# Antibody substitutions at the surface of a Bradyrhizobium AlpA family protein

A tryptophan on a helix marks the modelled binding site on the target, an AlpA family phage regulatory protein from Bradyrhizobium. The binder is an antibody Fv. All structures and binding outcomes here come from prediction, and none has been measured.

Target sequence: MIEASEHVEDELAKSASTKSGPRRMLNEAQVLAIVPVSPVTLWRMEKTGRFPRGSVITPNRKVWFEDEVIAWQNEINGRARGRPNHPSGSKS

Starting design: VH: QVQLVQSGAEVKKPGASVKVSCKASGYTFTDSYLNWVRQAPGQGLEWIGVINEFTGYTWLDQKFKDRVTITVDKSTSTAYMELSSLRSEDTAVYYCARGSDEDGDFAYWGQGTLVTVSS VL: EIVLTQSPATLSLSPGERATLSCRASESLEFLGFNDLNWFQQKPGQPPKLLIHAASTLASGVPSRFSGSGSGTDFTLTISSLEPEDFAVYFCQQSLETPLTFGGGTKVEIK

Here is the predicted structure of the unmutated complex.
Amino acid sequence: MIEASEHVEDELAKSASTKSGPRRMLNEAQVLAIVPVSPVTLWRMEKTGRFPRGSVITPNRKVWFEDEVIAWQNEINGRARGRPNHPSGSKS
Amino acid sequence: QVQLVQSGAEVKKPGASVKVSCKASGYTFTDSYLNWVRQAPGQGLEWIGVINEFTGYTWLDQKFKDRVTITVDKSTSTAYMELSSLRSEDTAVYYCARGSDEDGDFAYWGQGTLVTVSS
Amino acid sequence: EIVLTQSPATLSLSPGERATLSCRASESLEFLGFNDLNWFQQKPGQPPKLLIHAASTLASGVPSRFSGSGSGTDFTLTISSLEPEDFAVYFCQQSLETPLTFGGGTKVEIK
């Protein structure tokens, strides 16, 4: 009995056709553990283009790709002219 | 055009539970947040919690964590807040409130639901 | 938990006068150049009405005599010339961190 594993492999193969490995996905609670704001603030940041857009993967689930969250962190750190020894989460 | 219409006033005894509804019209539940806030007579505003209308994830003030349940029913565009083990200090007007894309977090408010807890 | 302290508790003024209401946060509300502070007006028997969001952005349909200013921990709501309908209670509110919190309010009353 191999039918379920074949469908899973097809989904993974299609995902991998973008020439990068599987991308880690974060749910809202995991994003909020990284970005120290309220869920309402995160929602407003997303709606105004100040945070990456999430992706709906099932009728009741929304995720963000970790690499996009990391890219966002690097962008805001670059704007603050952060150096390798600059404290994480410093801003203004 | 967006409206939040809440259920009617309730009178309860200590130890009972109350479930307040908040029906949305003029939009469908999307990836947005619906807040619950209360105001005791003559007092200021107190945030109870928030629910993501799409995912059903909730964040509650720790003062209410063990007594409050917030839910949504997407098929009827209705949110619910249930407060259990009622005490006289829970007497308040309970509001639901929602943001808009244009005006931020608390652009729309329900009319309020008076919950009276009397011994 | 972020505490918002409003002053004065009561502001007694006449129509046509300028009202200045203060809100002080126990922690900075600034995140990445934005200040997550709202202002509301509330009249007896009514829900709060949003006036200002993001510290200084006027909500849709709110008269231009209302303005918000400030950043970090110190915020101000200004009503440039009071109209009779402006005598009400005003609340500040922060959305940066849970639990979301409200100030204690400033009652603007007719002298």

Numbering is sequential along each chain rather than following an antibody scheme. Binder residues are labelled VH or VL, and unlabelled residues, such as that tryptophan, W43, are the target's. Each round modifies the template, the best design so far, and is compared with it. Substitutions carry forward only where stated.

## Round 1

VH D31->R in CDR-H1 is paired with VL S95->D in CDR-L3. The original aspartate forms a salt bridge with K62 and a backbone hydrogen bond to W43, while the serine backbone bonds to S38 and T41.

The predicted call is far worse. No reliable complex emerges, so the new contacts are unknown. Repulsion between the arginine and K62 is plausible, but either substitution could be responsible.

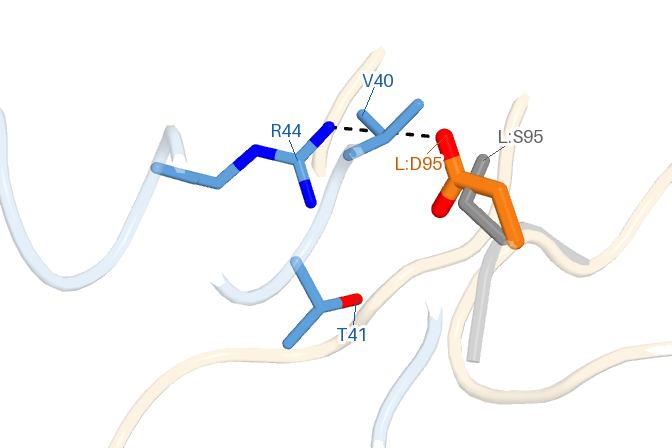
VL S95->D is shown near V40, T41 and R44, with the old side chain gray, the new one orange and target residues blue. Dashes in these pictures mark polar contacts in a single prediction; the text counts only contacts that most of the models share.

## Round 2

VH F54->Q and VH Y57->K in CDR-H2 accompany VL F31->E in CDR-L1. VH F54 lies against V56, P59 and N60, VH Y57 against E28, and VL F31 against V35, P36, V37 and M45.

This variant loses predicted affinity. The glutamine still meets V56 and P59, hydrogen-bonding to the latter's backbone, but neither charged replacement holds a contact. Glutamate probably suits the nonpolar V35 patch poorly, although its effect is not isolated.

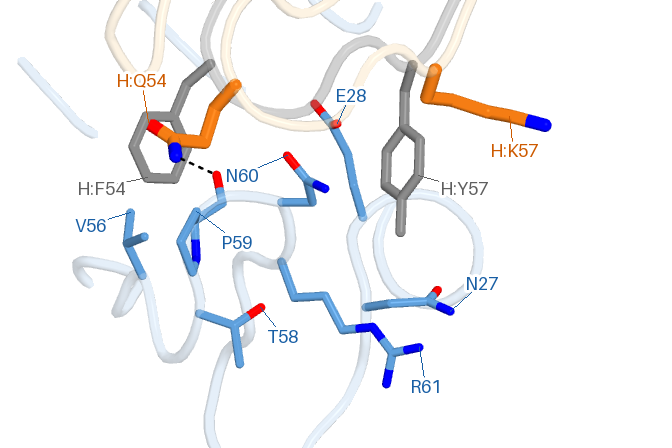
VH F54->Q and VH Y57->K are shown with E28, V56, P59 and N60.

## Round 3

VH G104->E adds an acidic side chain at a CDR-H3 position that only grazes W43.

The computed verdict is neutral for binding. The glutamate stays equally peripheral, which may explain the tolerance. VH D103 gains contact with T48, while some packing on V35, V37 and V40 is lost.

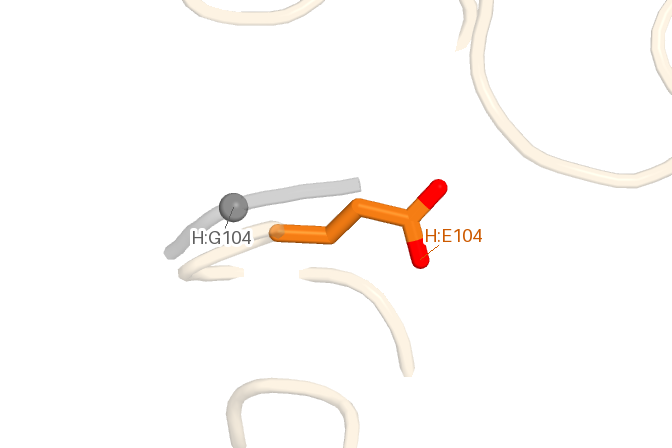
VH G104->E is shown with no target residue near enough to draw.

## Round 4

VH Y57->R replaces the CDR-H2 tyrosine resting against E28.

The variant is predicted to be affinity-preserving. Arginine settles against A29 without forming a salt bridge to E28, suggesting that the tyrosine's contact is replaceable.

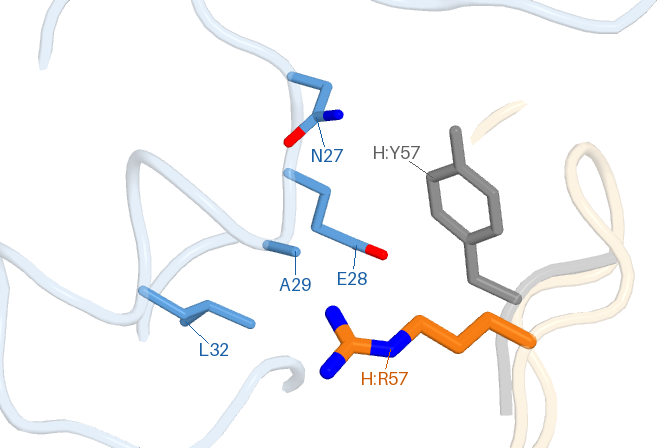
VH Y57->R is shown with N27, E28, A29 and target L32.

## Round 5

VH S32->Y, VH Y57->Q and VL T98->N alter CDR-H1, CDR-H2 and CDR-L3. The original residues touch W43, E28 and S38, respectively.

The modelled call is worse, and the binder cannot be placed with confidence. A bulky tyrosine might crowd W43, or asparagine might fit poorly at S38, but no contacts are available to decide.

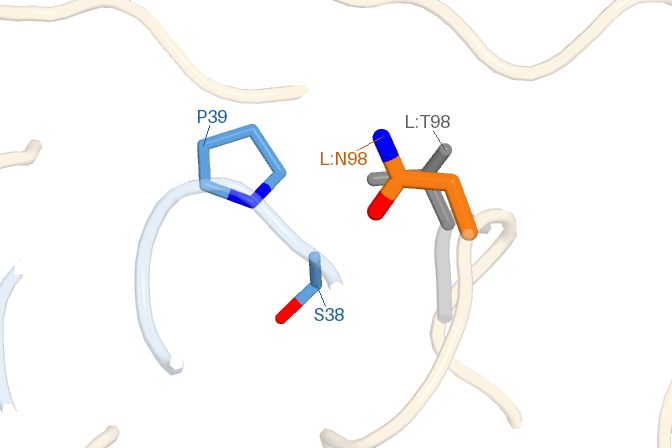
VL T98->N is shown beside S38 and P39.

## Round 6

VH Y33->V removes a CDR-H1 tyrosine that hydrogen-bonds to E28 and lies against E28, P39, V40 and W43.

The binder keeps its predicted affinity. Valine retains only the W43 contact, but VH V50 now meets V40 and the VH D31 backbone bonds to K47, possibly compensating.

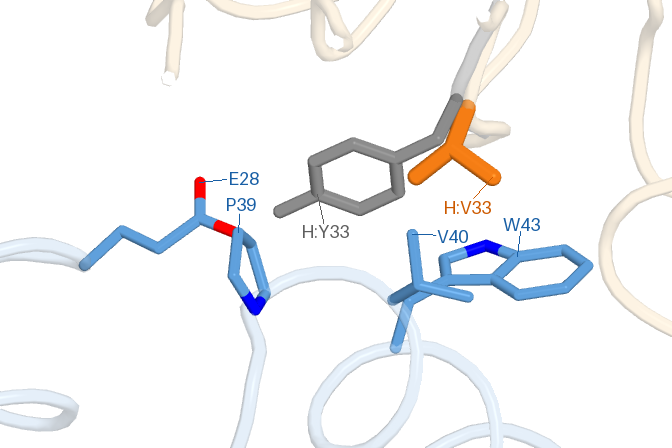
VH Y33->V is shown with E28, P39, V40 and W43.

## Round 7

VH S32->T and VH Y33->R change neighbouring CDR-H1 residues. Both touch W43, and the tyrosine also reaches E28, P39 and V40.

The pair is modelled as neutral for binding. Both replacements remain against W43, and arginine forms a salt bridge with E28. That charge pairing may offset the lost ring contacts.

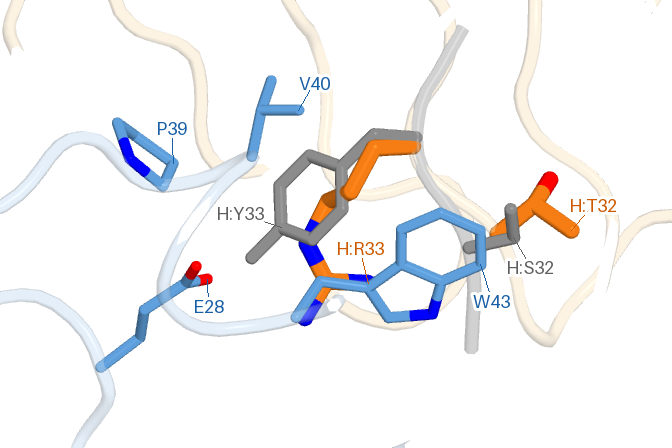
VH S32->T and VH Y33->R are shown with E28, P39, V40 and W43.

## Round 8

VH D101->Q in CDR-H3 joins VL F31->E and VL L32->V in CDR-L1. The aspartate skims W43 and K47, the phenylalanine covers the V35 patch, and the leucine meets W72 and I76.

The combination is predicted to be affinity-lowering and yields no dependable pose. Weakened hydrophobic packing by CDR-L1 is a possible cause, consistent with round 2, though neither round isolates it.

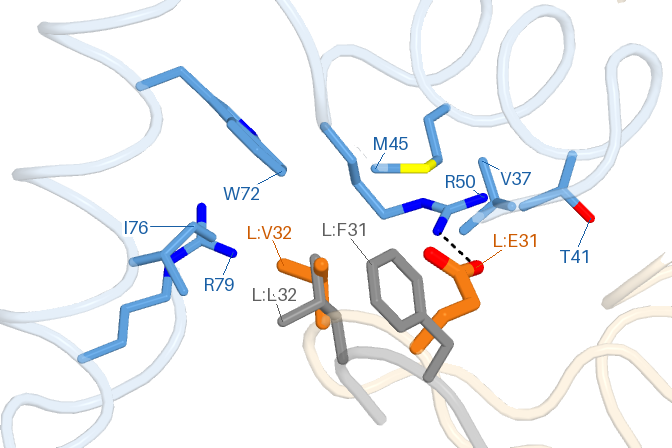
VL F31->E and VL L32->V are shown with V37, M45, W72 and I76.

## Round 9

VH F54->L exchanges the CDR-H2 ring touching V56, P59 and N60 for a smaller aliphatic side chain.

The predicted call is better, and this variant becomes the template. Leucine keeps only the contact with V56. It may fit this strand more comfortably while remaining hydrophobic, but the contacts alone do not explain the gain.

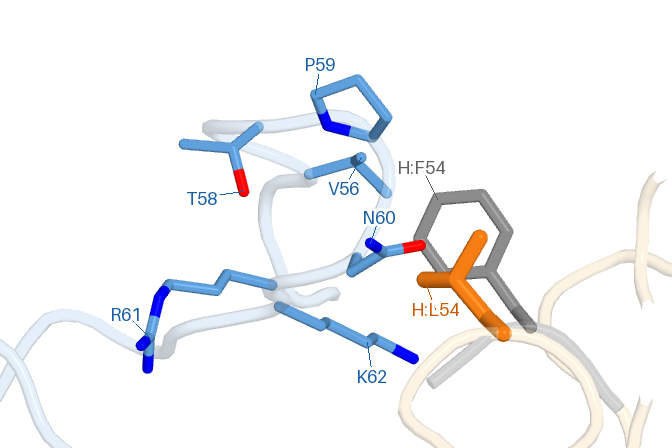
VH F54->L is shown with V56, P59, N60 and K62.

## Round 10

VH D101->E lengthens a CDR-H3 residue whose backbone, in the new template, hydrogen-bonds to R44.

The variant keeps its modelled affinity. Glutamate lies against K47 and VL D36 gains a salt bridge with R44, but several CDR-H3 backbone bonds to R44 disappear. The gains and losses seem to cancel.

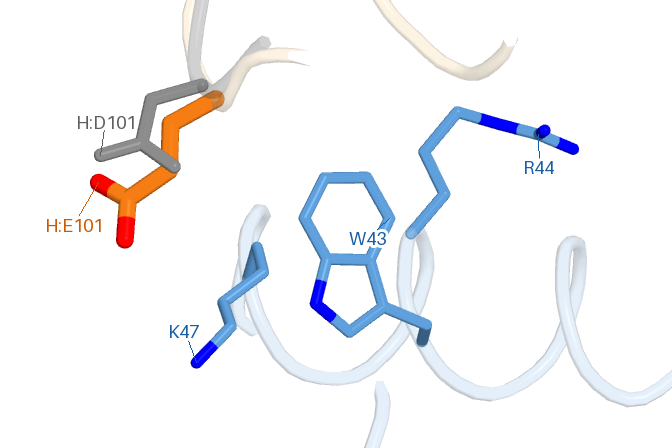
VH D101->E is shown with W43, R44 and K47.

## Round 11

VH G99->R puts a long, basic side chain at a CDR-H3 position in marginal contact with W43.

The computed verdict is destabilizing for binding. Arginine presses against W43, but VH D31 and VH S32 lose their contacts with it, and the VH S100 backbone releases R44. The added bulk probably displaces interactions worth more than those gained elsewhere with N27, R44 and R50.

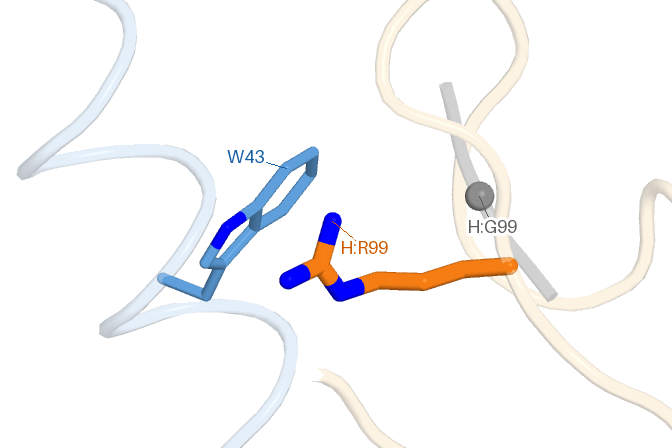
VH G99->R is shown beside W43.

## Round 12

VL L32->F enlarges the CDR-L1 residue lying against W72 and I76.

The substitution is predicted to be affinity-preserving. Phenylalanine keeps I76, while neighbouring VL F31 takes up W72. The loop apparently covers this hydrophobic surface in either arrangement.

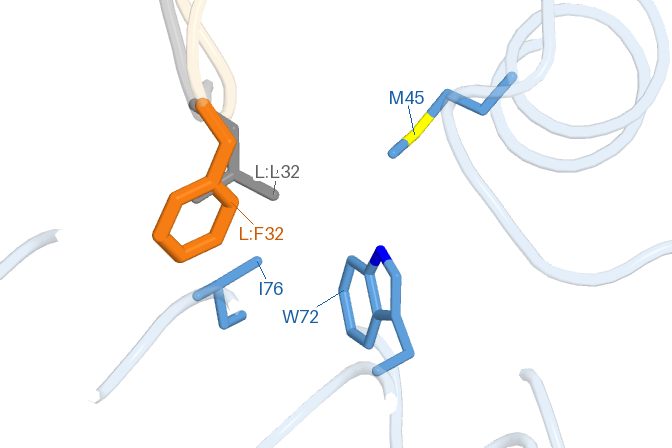
VL L32->F is shown with M45, W72 and I76.

## Round 13

VH L54->P and VH Y57->R replace the CDR-H2 residues touching V56 and E28, respectively.

The modelled call is worse. Proline leaves V56 and only brushes P59 and N60, while arginine again meets A29. Since that arginine is tolerated in round 4, proline is the likelier cause, perhaps through lost packing or a constrained backbone.

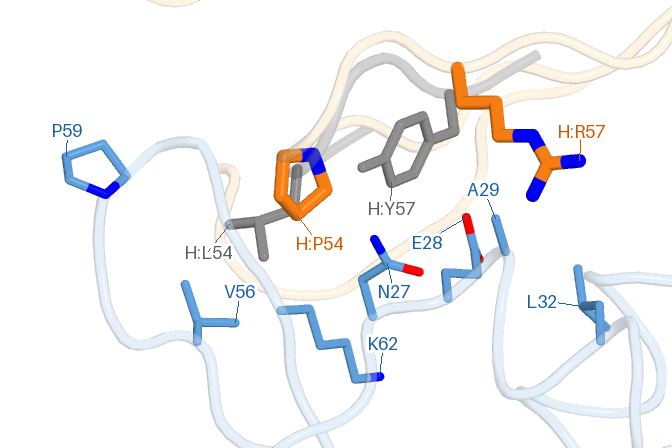
VH L54->P and VH Y57->R are shown with E28, A29, V56 and P59.

## Round 14

VL D36->E in CDR-L1 accompanies VL L96->V in CDR-L3. The aspartate hydrogen-bonds to T41, and the leucine pairs with S38 backbone to backbone.

The variant retains its predicted affinity. Valine preserves the backbone bond, which needs no particular side chain. Glutamate touches T41 and forms a salt bridge with R50, a gain possibly offset by lost CDR-H3 backbone bonds to R44.

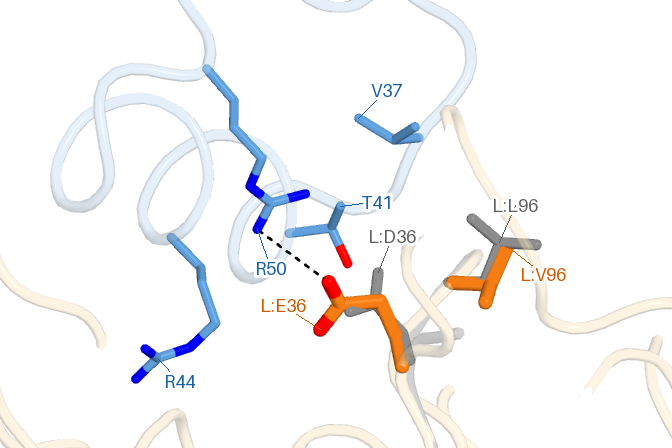
VL D36->E and VL L96->V are shown with V37, T41, R44 and R50.

## Round 15

VH E53->A in CDR-H2 is combined with VH D101->E and VL D36->E. VH E53 has no persistent target contact, the VH D101 backbone bonds to R44, and VL D36 bonds to T41.

The computed verdict is stabilizing for binding, and all three enter the template. Alanine also lacks a steady contact, VH E101 meets K47, and VL E36 both hydrogen-bonds to T41 and forms a salt bridge with R44. VH D31 leaves the like-charged E46 and gives up K62, which VH L54 now touches.

Both glutamates appear in earlier neutral variants, so the gain may reflect removal of the VH E53 charge or cooperation among the three.

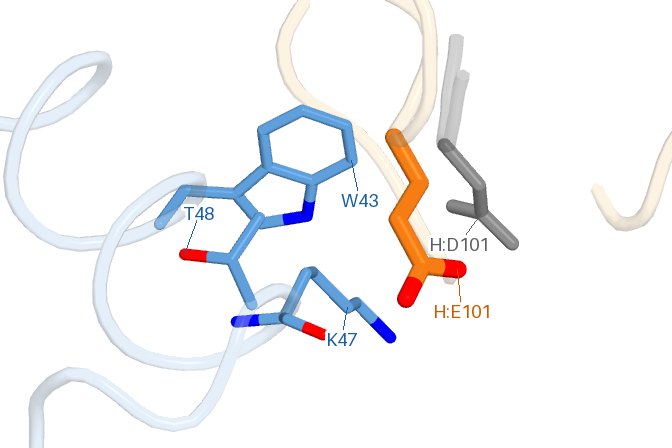
VH D101->E is shown with W43, K47 and T48, with the old binder superposed on the new pose.

## Round 16

VL F31->Y adds a hydroxyl to the ring covering V35, P36, V37 and M45. VL E97->K reverses a CDR-L3 charge at the fringe of S38.

The pair is predicted to be affinity-enhancing and joins the template. Tyrosine covers the same patch, and lysine remains peripheral. These contacts neither explain the improvement nor show which substitution supplies it.

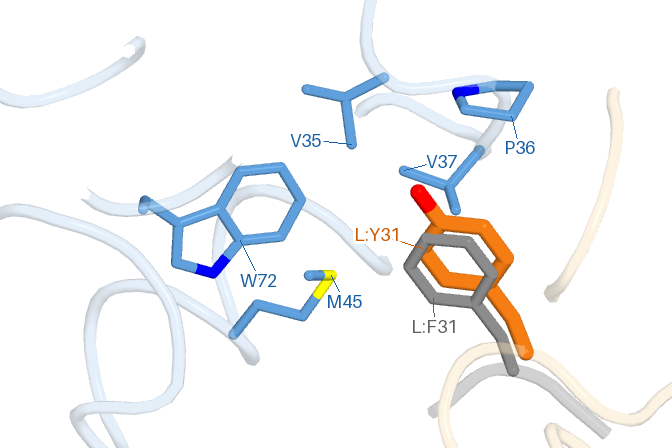
VL F31->Y is shown with V35, P36, V37, M45 and W72.

## Round 17

VH D103->N neutralizes a CDR-H3 residue with no lasting target contact. VL T98->N replaces the CDR-L3 threonine now nestled against S38 and P39.

The predicted call is far worse. VH N103 hardly reaches R44, and VL N98 only skims S38 and P39. Losing the threonine's packing is a plausible cause, although removing negative charge near R44 may contribute.

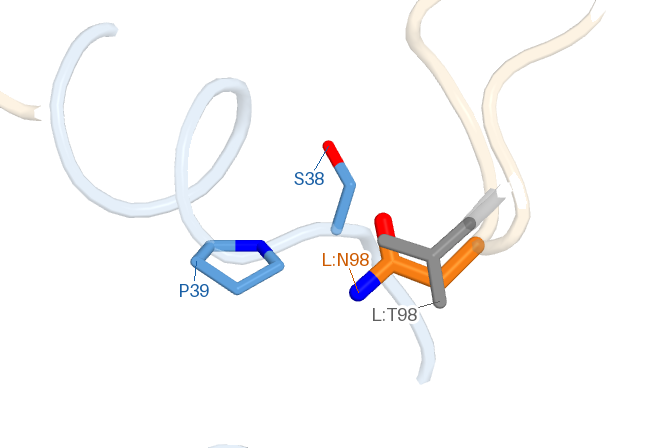
VL T98->N is shown beside S38 and P39.

## Round 18

VL T98->Q alone replaces the same threonine at S38 and P39 with a longer amide.

The variant suffers a large loss of predicted affinity. Glutamine still touches both residues, and VL Y31 loses V35, which hardly accounts for so large an effect. Together with the asparagine variants, this suggests that threonine's compact, branched shape matters.

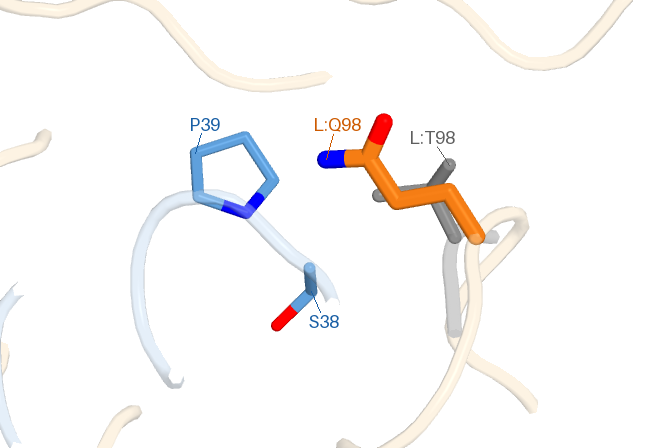
VL T98->Q is shown beside S38 and P39.

## Final design

The best design is the round 16 template, carrying VH E53->A, VH F54->L, VH D101->E, VL F31->Y, VL D36->E and VL E97->K. Its predicted binding is far better than the starting design's, with moderate confidence in the modelled interface.

Final sequence: VH: QVQLVQSGAEVKKPGASVKVSCKASGYTFTDSYLNWVRQAPGQGLEWIGVINALTGYTWLDQKFKDRVTITVDKSTSTAYMELSSLRSEDTAVYYCARGSEEDGDFAYWGQGTLVTVSS VL: EIVLTQSPATLSLSPGERATLSCRASESLEYLGFNELNWFQQKPGQPPKLLIHAASTLASGVPSRFSGSGSGTDFTLTISSLEPEDFAVYFCQQSLKTPLTFGGGTKVEIK

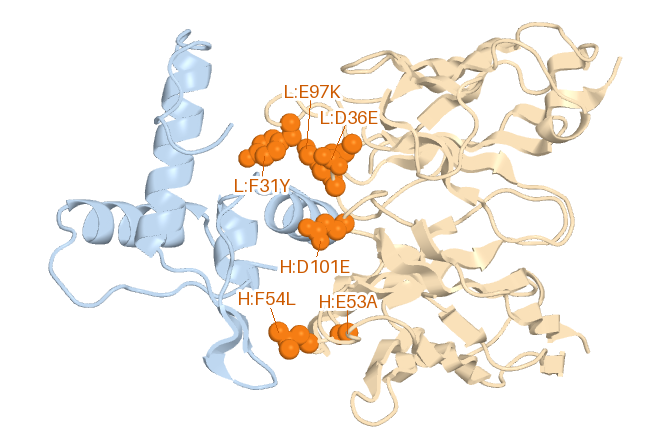
The final complex is shown with the target pale blue, the binder pale orange and side chains that differ from the start as orange spheres.

## What the predictions favor

Along the target loop leading to S38, the predictions favor an aromatic ring at VL 31 and threonine at VL 98, supported by backbone hydrogen bonds from VL 95 and VL 96. Leucine or phenylalanine at VL 32 covers I76. On the V56 strand, leucine is the preferred residue among those tried at VH 54.

The W43 helix appears to suit acidic partners for its basic residues: VL E36 and VH D105 at R44, and VH D31 and VH E101 at K47. Beside W43 itself, the models favor glycine at VH 99 and accept serine or threonine at VH 32. VH 33 and VH 57 tolerate markedly different side chains.

The clearest things to avoid are glutamine at VL 98 and arginine at VH 99, each of which lowers predicted affinity alone. Combined substitutions also argue, less directly, against asparagine at VL 98, glutamate at VL 31, proline at VH 54, and pairing VH D31->R with VL S95->D.